# Fitting a minibinder to an Arm DNA-binding domain

An exposed protein backbone wants hydrogen bonds, while hydrophobic side chains want cover from water. This site, on a bacterial Arm DNA-binding domain-containing protein, posed both problems at once: polar strands and loops lay beside a partly hydrophobic helix face.

Target sequence: MRSTFKVLFYLKRNKKKTQSAVPVMGRITVNGTISQFSAKLTGPERLWEVRGGRAKGRSLEADRINRHLDDIRSQLDRHYRDIRDRES

Starting minibinder, 76 residues: EEEEEFEGGYIFSFEDLLATLRIIIATLFEDREEMEEFLRDQMNNPAYRRMPRSERRRFRRAARAVIRRALRRLAQ

Predicted starting complex, target first:
Amino acid sequence: MRSTFKVLFYLKRNKKKTQSAVPVMGRITVNGTISQFSAKLTGPERLWEVRGGRAKGRSLEADRINRHLDDIRSQLDRHYRDIRDRES
Amino acid sequence: EEEEEFEGGYIFSFEDLLATLRIIIATLFEDREEMEEFLRDQMNNPAYRRMPRSERRRFRRAARAVIRRALRRLAQ
């Protein structure tokens, strides 16, 4: 039985002060397998909403970030569903 | 028998890792260096490291085929 598929995004933070350009990372979880990848973008720490795994607000920068993240999530979701449906 | 019931994890891990690699490489990367770096990162994944040696070899072969296909697509 396959029961777990998650994608979340987070900032690659260190203990330094708040930064204006922090790399955004992604994490995909499939059942018991976790993979991490770079989302290939940076964003200011002050715009990041940790709980939602996205940029907050309506600025052009936040919109650009969130559109990119949504595209990644949509592609992974579609591929996972296709694989799941073929295995049933 | 002391074996835990997670065989699906190994089988699904191979297919799921490969599917993830295919999508991420096609979406995020535009050159070989980034694709290879991502592949190397997958070889540090605990799920990969727990696979039998023969399965790790199969994954590496399949992953490099994915990278070759992606590079051909970008060259078009």

The binder's first helix lay across the target's strands and helix, while its second reached target Ser35 and Lys40. All structures and binding outcomes here came from computational prediction rather than measurement. Each mutant carried edits to the template, meaning the best binder so far, and was compared with it.

## 1. T20Y+D41N

Taken together, T20Y+D41N appeared to disfavor binding in the prediction. Binder Thr20 had only grazed target Ile28, and binder Asp41 had grazed target Gln36. The mutant had no reliable pose. Tyrosine may have crowded the first helix against the target, though the edits were not separated.

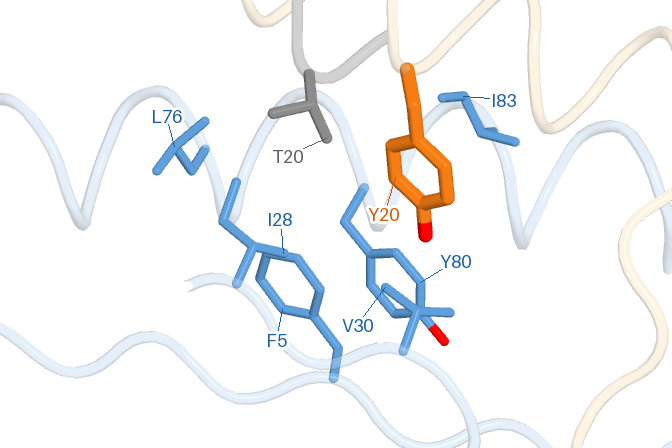
T20Y near target Ile28, Val30 and Leu76, with the old side chain gray, the new one orange and target residues blue. Here and below, any dashes link polar atoms that lie close in one sampled model; the description keeps to bonds found in a majority of the models.

## 2. I23Q+F38L

Variant I23Q+F38L behaved as a compromised binder in the model, with no convincing placement. Binder Ile23 had rested on target Leu76 and His79, while Phe38, in the binder's second helix, had brushed target Gln36 and Phe37. Putting a polar amide against the leucine was a plausible cost.

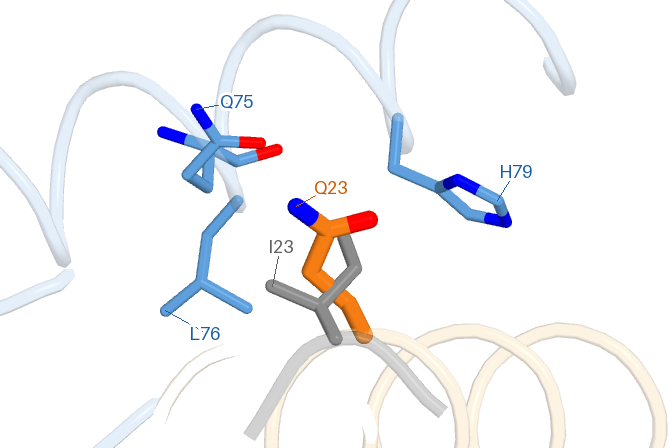
I23Q, laid onto the earlier design's pose, with target Gln75, Leu76 and His79.

## 3. A19T+T27V

The A19T+T27V variant was predicted to bind more tightly and became the template. In the binder's first helix, Ala19 had skimmed target Ile83, whereas Thr19 packed against target Val30. Binder Thr27 had hardly reached target Ile72 and Gln75, but Val27 settled against Gln75, Leu76 and His79. Trading a hydroxyl for a methyl probably suited that surface.

The pose also shifted. Binder residues 10 to 12 met the target strand at Thr33 and Ile34, and binder Asn45 lost its hydrogen bond to Ile34, so neither edit could take sole credit.

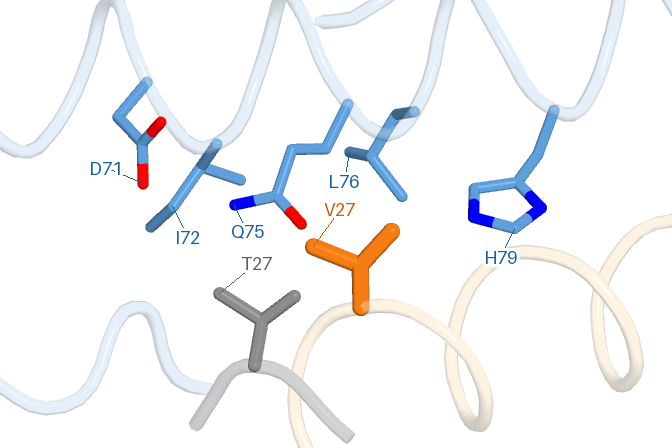
T27V beside target Ile72, Gln75, Leu76 and His79.

## 4. E1D+E4D+L17M

Predicted engagement by E1D+E4D+L17M was essentially unchanged, and the template stayed. Binder positions 1 and 4 had no steady target contact before or after. Met17 in the first helix lay against target Thr33, which Leu17 had only brushed, while binder residues 10 to 12 lost their strand contacts.

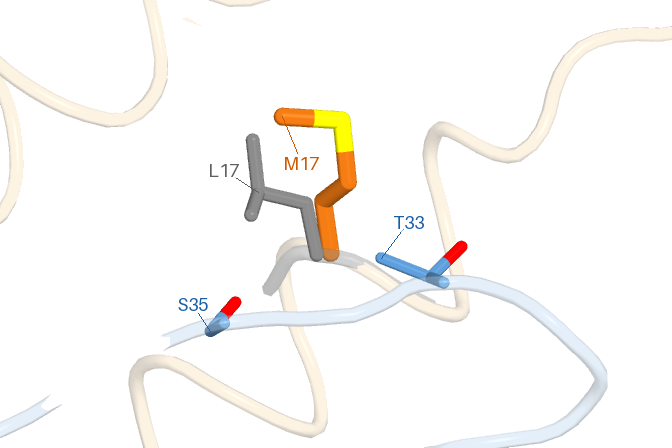
L17M with target Thr33 and Ser35.

## 5. I23A

On its own, I23A was predicted to disfavor binding. Binder Ile23 had packed against target Leu76, His79 and Tyr80, which alanine scarcely reached. Contacts from binder Ile11 to target Thr33 and binder Phe29 to target Lys40 also disappeared. The lone methyl probably left a hydrophobic hollow underfilled.

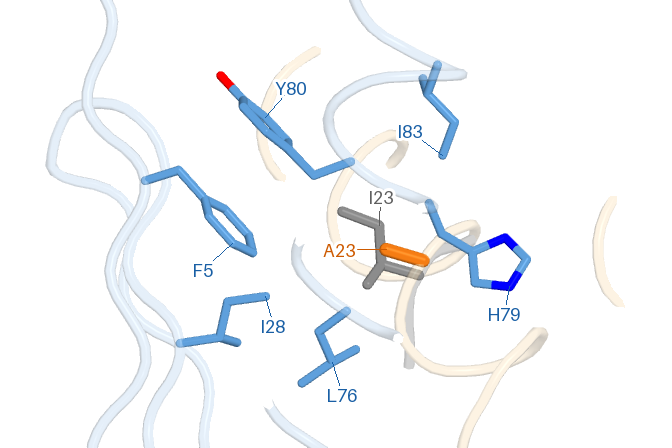
I23A among target Leu76, His79, Tyr80 and Ile83.

## 6. D16S+L28I+F38L

D16S+L28I+F38L behaved as a severely compromised binder in the model, which found no dependable pose. Binder Asp16 had hydrogen-bonded to target Asn31, and binder Phe38 had leaned on target Phe37. Binder Leu28 had packed against target Phe37 and Ile72, its backbone bonding to Lys40. Isoleucine branches closer to the backbone and may have fitted poorly there, but the cause was not isolated.

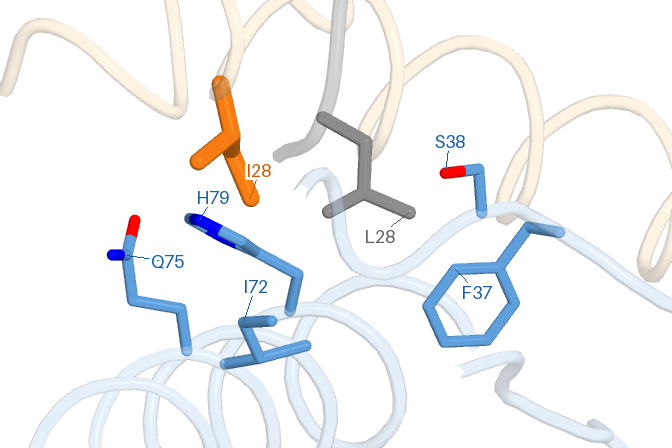
L28I near target Phe37, Ser38 and Ile72.

## 7. E5D+I23W+Q42N

The E5D+I23W+Q42N variant was expected to bind far less tightly, and its placement was uncertain. Binder Glu5 had made no steady contact. Tryptophan may have overfilled the space binder Ile23 occupied against the target helix, and shortening binder Gln42 could have broken its hydrogen bond to target Ser35.

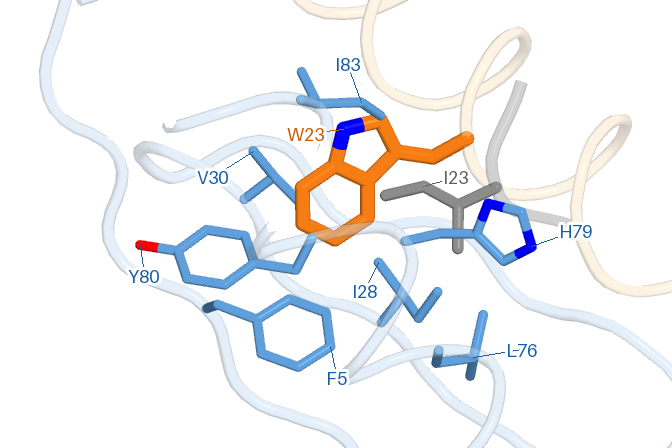
I23W amid target Ile28, Leu76, His79 and Tyr80.

## 8. E4L+V27F

Modelled engagement by E4L+V27F waned. Binder Leu4 merely grazed target Arg27. Binder Phe27 packed on target Ile72 and Gln75, giving up valine's contacts with Leu76 and His79. Neighboring binder Leu28 lost target Ile72, and binder Phe29 lost Lys40, suggesting that the ring displaced useful packing.

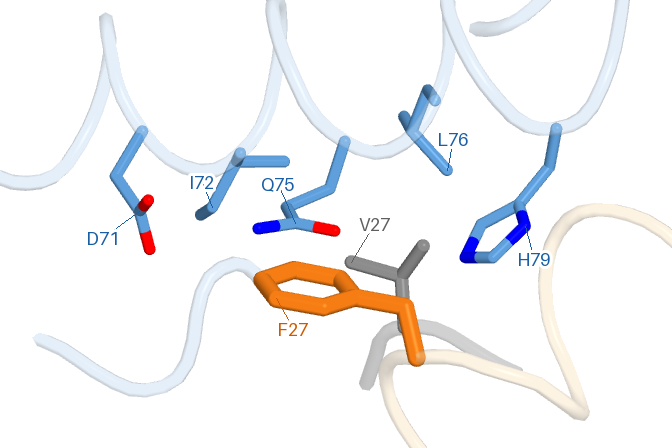
V27F beside target Ile72, Gln75, Leu76 and His79.

## 9. R22P

By itself, R22P appeared to strongly disfavor binding, with no credible pose predicted. Binder Arg22 had lain against target Ile83. Proline lacks both that reach and the backbone NH a helix needs, so it probably distorted the binder's main contact helix.

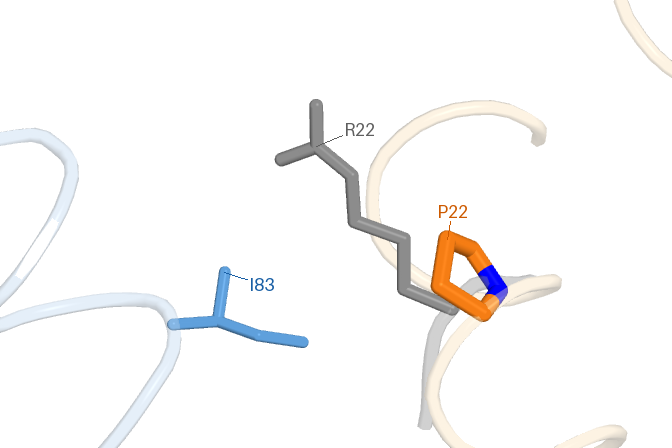
R22P near target Ile83.

## 10. L17Q

L17Q behaved as the template's equal in the model and was not kept. Binder Gln17 packed against target Thr33, much as methionine had. Binder Phe38 gained target Ser35 and Gln36, while binder Tyr10, Phe12 and Phe29 lost contacts. Position 17 seemed exposed enough to accept a polar side chain.

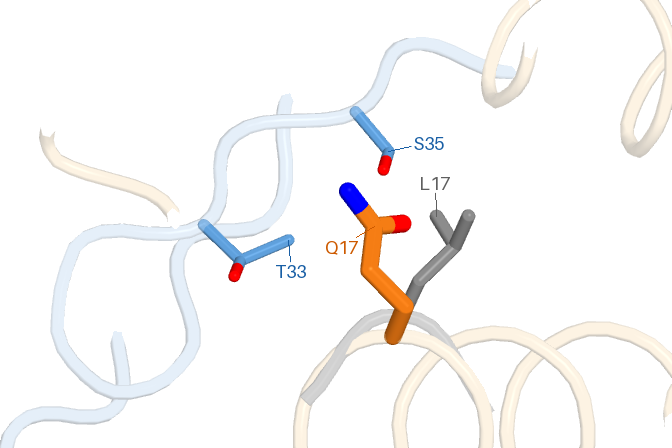
L17Q with target Thr33 and Ser35.

## 11. E5D+D16N

The E5D+D16N variant was predicted to bind much more tightly and became the template. Binder position 5 still made no steady contact. Binder Asn16 kept aspartate's contact with target Val30 and hydrogen bond to Asn31, adding packing on Thr33 and a bond to the Asn31 backbone. An amide can donate hydrogen bonds where a carboxylate cannot, which may explain the gain, although D16N was not tested alone.

Elsewhere, binder Ile24 reached target Leu76, and binder Asn45 regained the target Ile34 backbone as binder residues 10 to 12 let go of that strand.

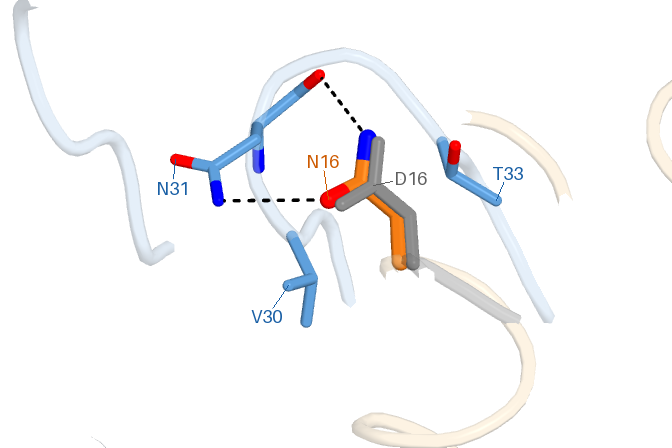
D16N with target Val30, Asn31 and Thr33.

## 12. I24V

Computed engagement by I24V intensified, and the edit was carried forward. Binder Val24 retained isoleucine's packing on target Ile28 and Phe37 but lost Leu76, while binder Leu28 gained target Ala39. Removing a carbon may have let the first helix sit more comfortably against the strands.

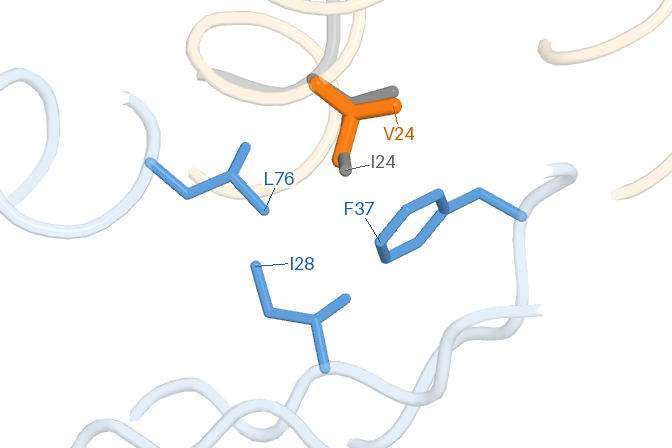
I24V with target Ile28, Phe37 and Leu76.

## 13. F29W+N45S

As a pair, F29W+N45S was predicted to disfavor binding heavily. In the loop after the binder's first helix, Phe29 had packed against target Lys40, which tryptophan only skimmed. Binder Ser45 lost asparagine's hydrogen bonds to target Ser35 and the Ile34 backbone, perhaps for lack of reach. Binder Gln42 also released Ser35, and new packing by binder Thr20 and Phe38 evidently did not compensate.

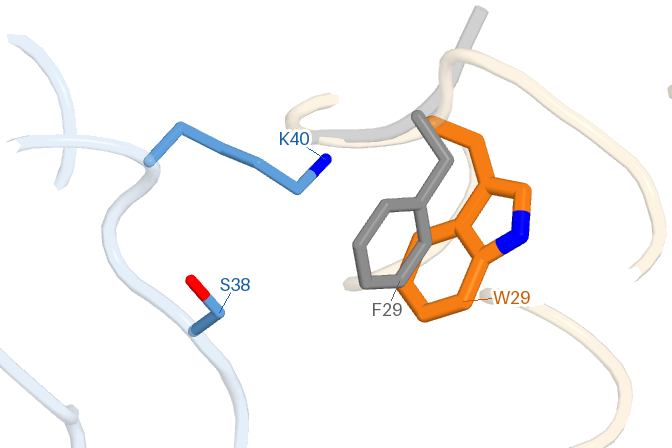
F29W beside target Ser38 and Lys40.

## 14. L17V+E30D+E34M

L17V+E30D+E34M behaved as a much poorer binder in the model. Binder Val17 largely withdrew from target Thr33. Binder Met34 packed on target Lys40 but could not keep glutamate's salt bridge, which passed to Asp30 in the binder's loop. Binder Ile23 also traded target Phe5 and Ile28 for Ile83, suggesting that a replacement charge pair was not enough to preserve the fit.

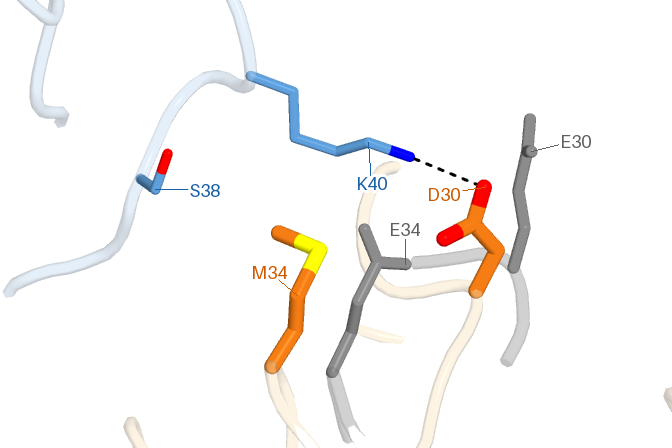
E34M and E30D near target Ser38 and Lys40.

## 15. F29Y

The F29Y variant was expected to bind about as well as the template, which stayed. Binder Tyr29 kept the packing on target Lys40 and added a hydrogen bond to the Ser38 backbone. That bond may only have repaid the cost of taking the hydroxyl out of water.

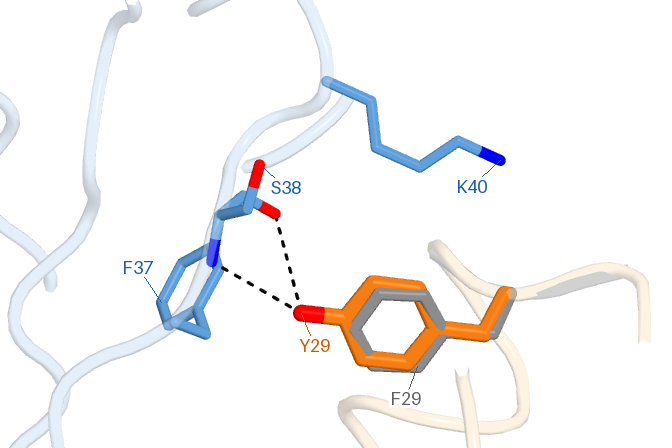
F29Y with target Phe37, Ser38 and Lys40.

## 16. N16S+T19V+F29Y

Predicted engagement by N16S+T19V+F29Y grew, making it the template. Binder Ser16 gave up asparagine's hydrogen bonds to target Asn31 and Thr33 for one to the Val30 backbone. Binder Val19 kept threonine's packing on target Val30 and Ile83, losing Tyr80 but offering a wholly nonpolar surface. Binder Tyr29 again bonded to target Ser38. Since F29Y alone had been neutral, the gain probably involved one or both of the other edits.

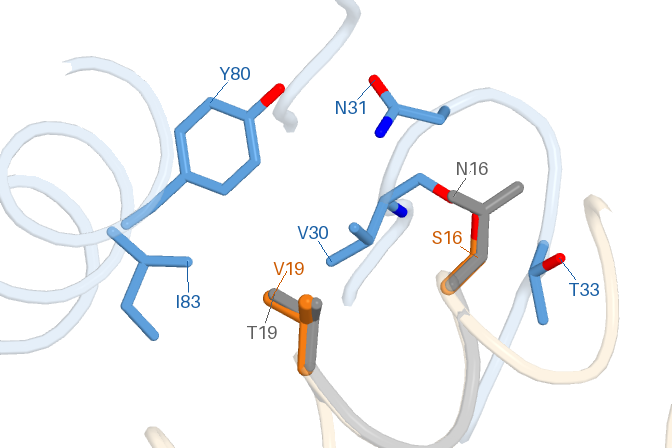
N16S and T19V with target Val30, Asn31, Thr33 and Ile83.

## 17. R22N+I23Y+V27A

Together, R22N+I23Y+V27A appeared to sharply disfavor binding, leaving no trustworthy predicted pose. Binder Arg22 had packed on target Ile83 and formed a salt bridge with Glu87, despite nearby Arg86. Asparagine removed that charge, while tyrosine at binder position 23 may have been too large and alanine at 27 too small for their places around target Leu76 and His79.

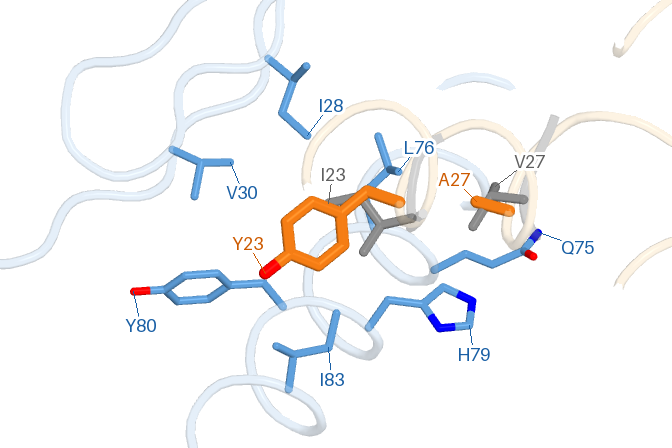
I23Y and V27A near target Gln75, Leu76, His79 and Tyr80.

## What this target wants

The best design was mutant 16, carrying E5D+D16S+A19V+I24V+T27V+F29Y relative to the start. It was predicted to bind far better, with a confidently modelled interface.

Final sequence: EEEEDFEGGYIFSFESLLVTLRIVIAVLYEDREEMEEFLRDQMNNPAYRRMPRSERRRFRRAARAVIRRALRRLAQ

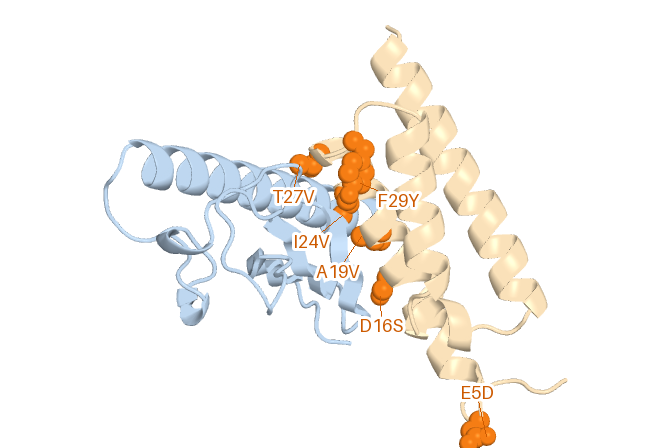
The final complex, with the target pale blue, the binder pale orange and side chains that differ from the start as orange spheres.

The predictions favored medium-sized aliphatic side chains along the binder's first helix. Ile23 and Val27 covered target Leu76 and His79, Val19 met Val30 and Ile83, and Val24 and Leu28 met Phe37.

Around that core they favored polar partners: neutral Ser or Asn at binder position 16 for the target backbone near Val30 and Asn31, binder Gln42 and Asn45 for target Ser35, binder Glu34 for target Lys40, and binder Arg22 for target Glu87. Binder position 29 accepted Phe or Tyr, and position 17 accepted Leu, Met or Gln.

The clearest things to avoid were alanine at binder position 23 and proline at 22. Large rings at 20, 23 or 27, glutamine at 23 and shorter side chains at 42 or 45 also fared poorly in the predictions, though always alongside other edits.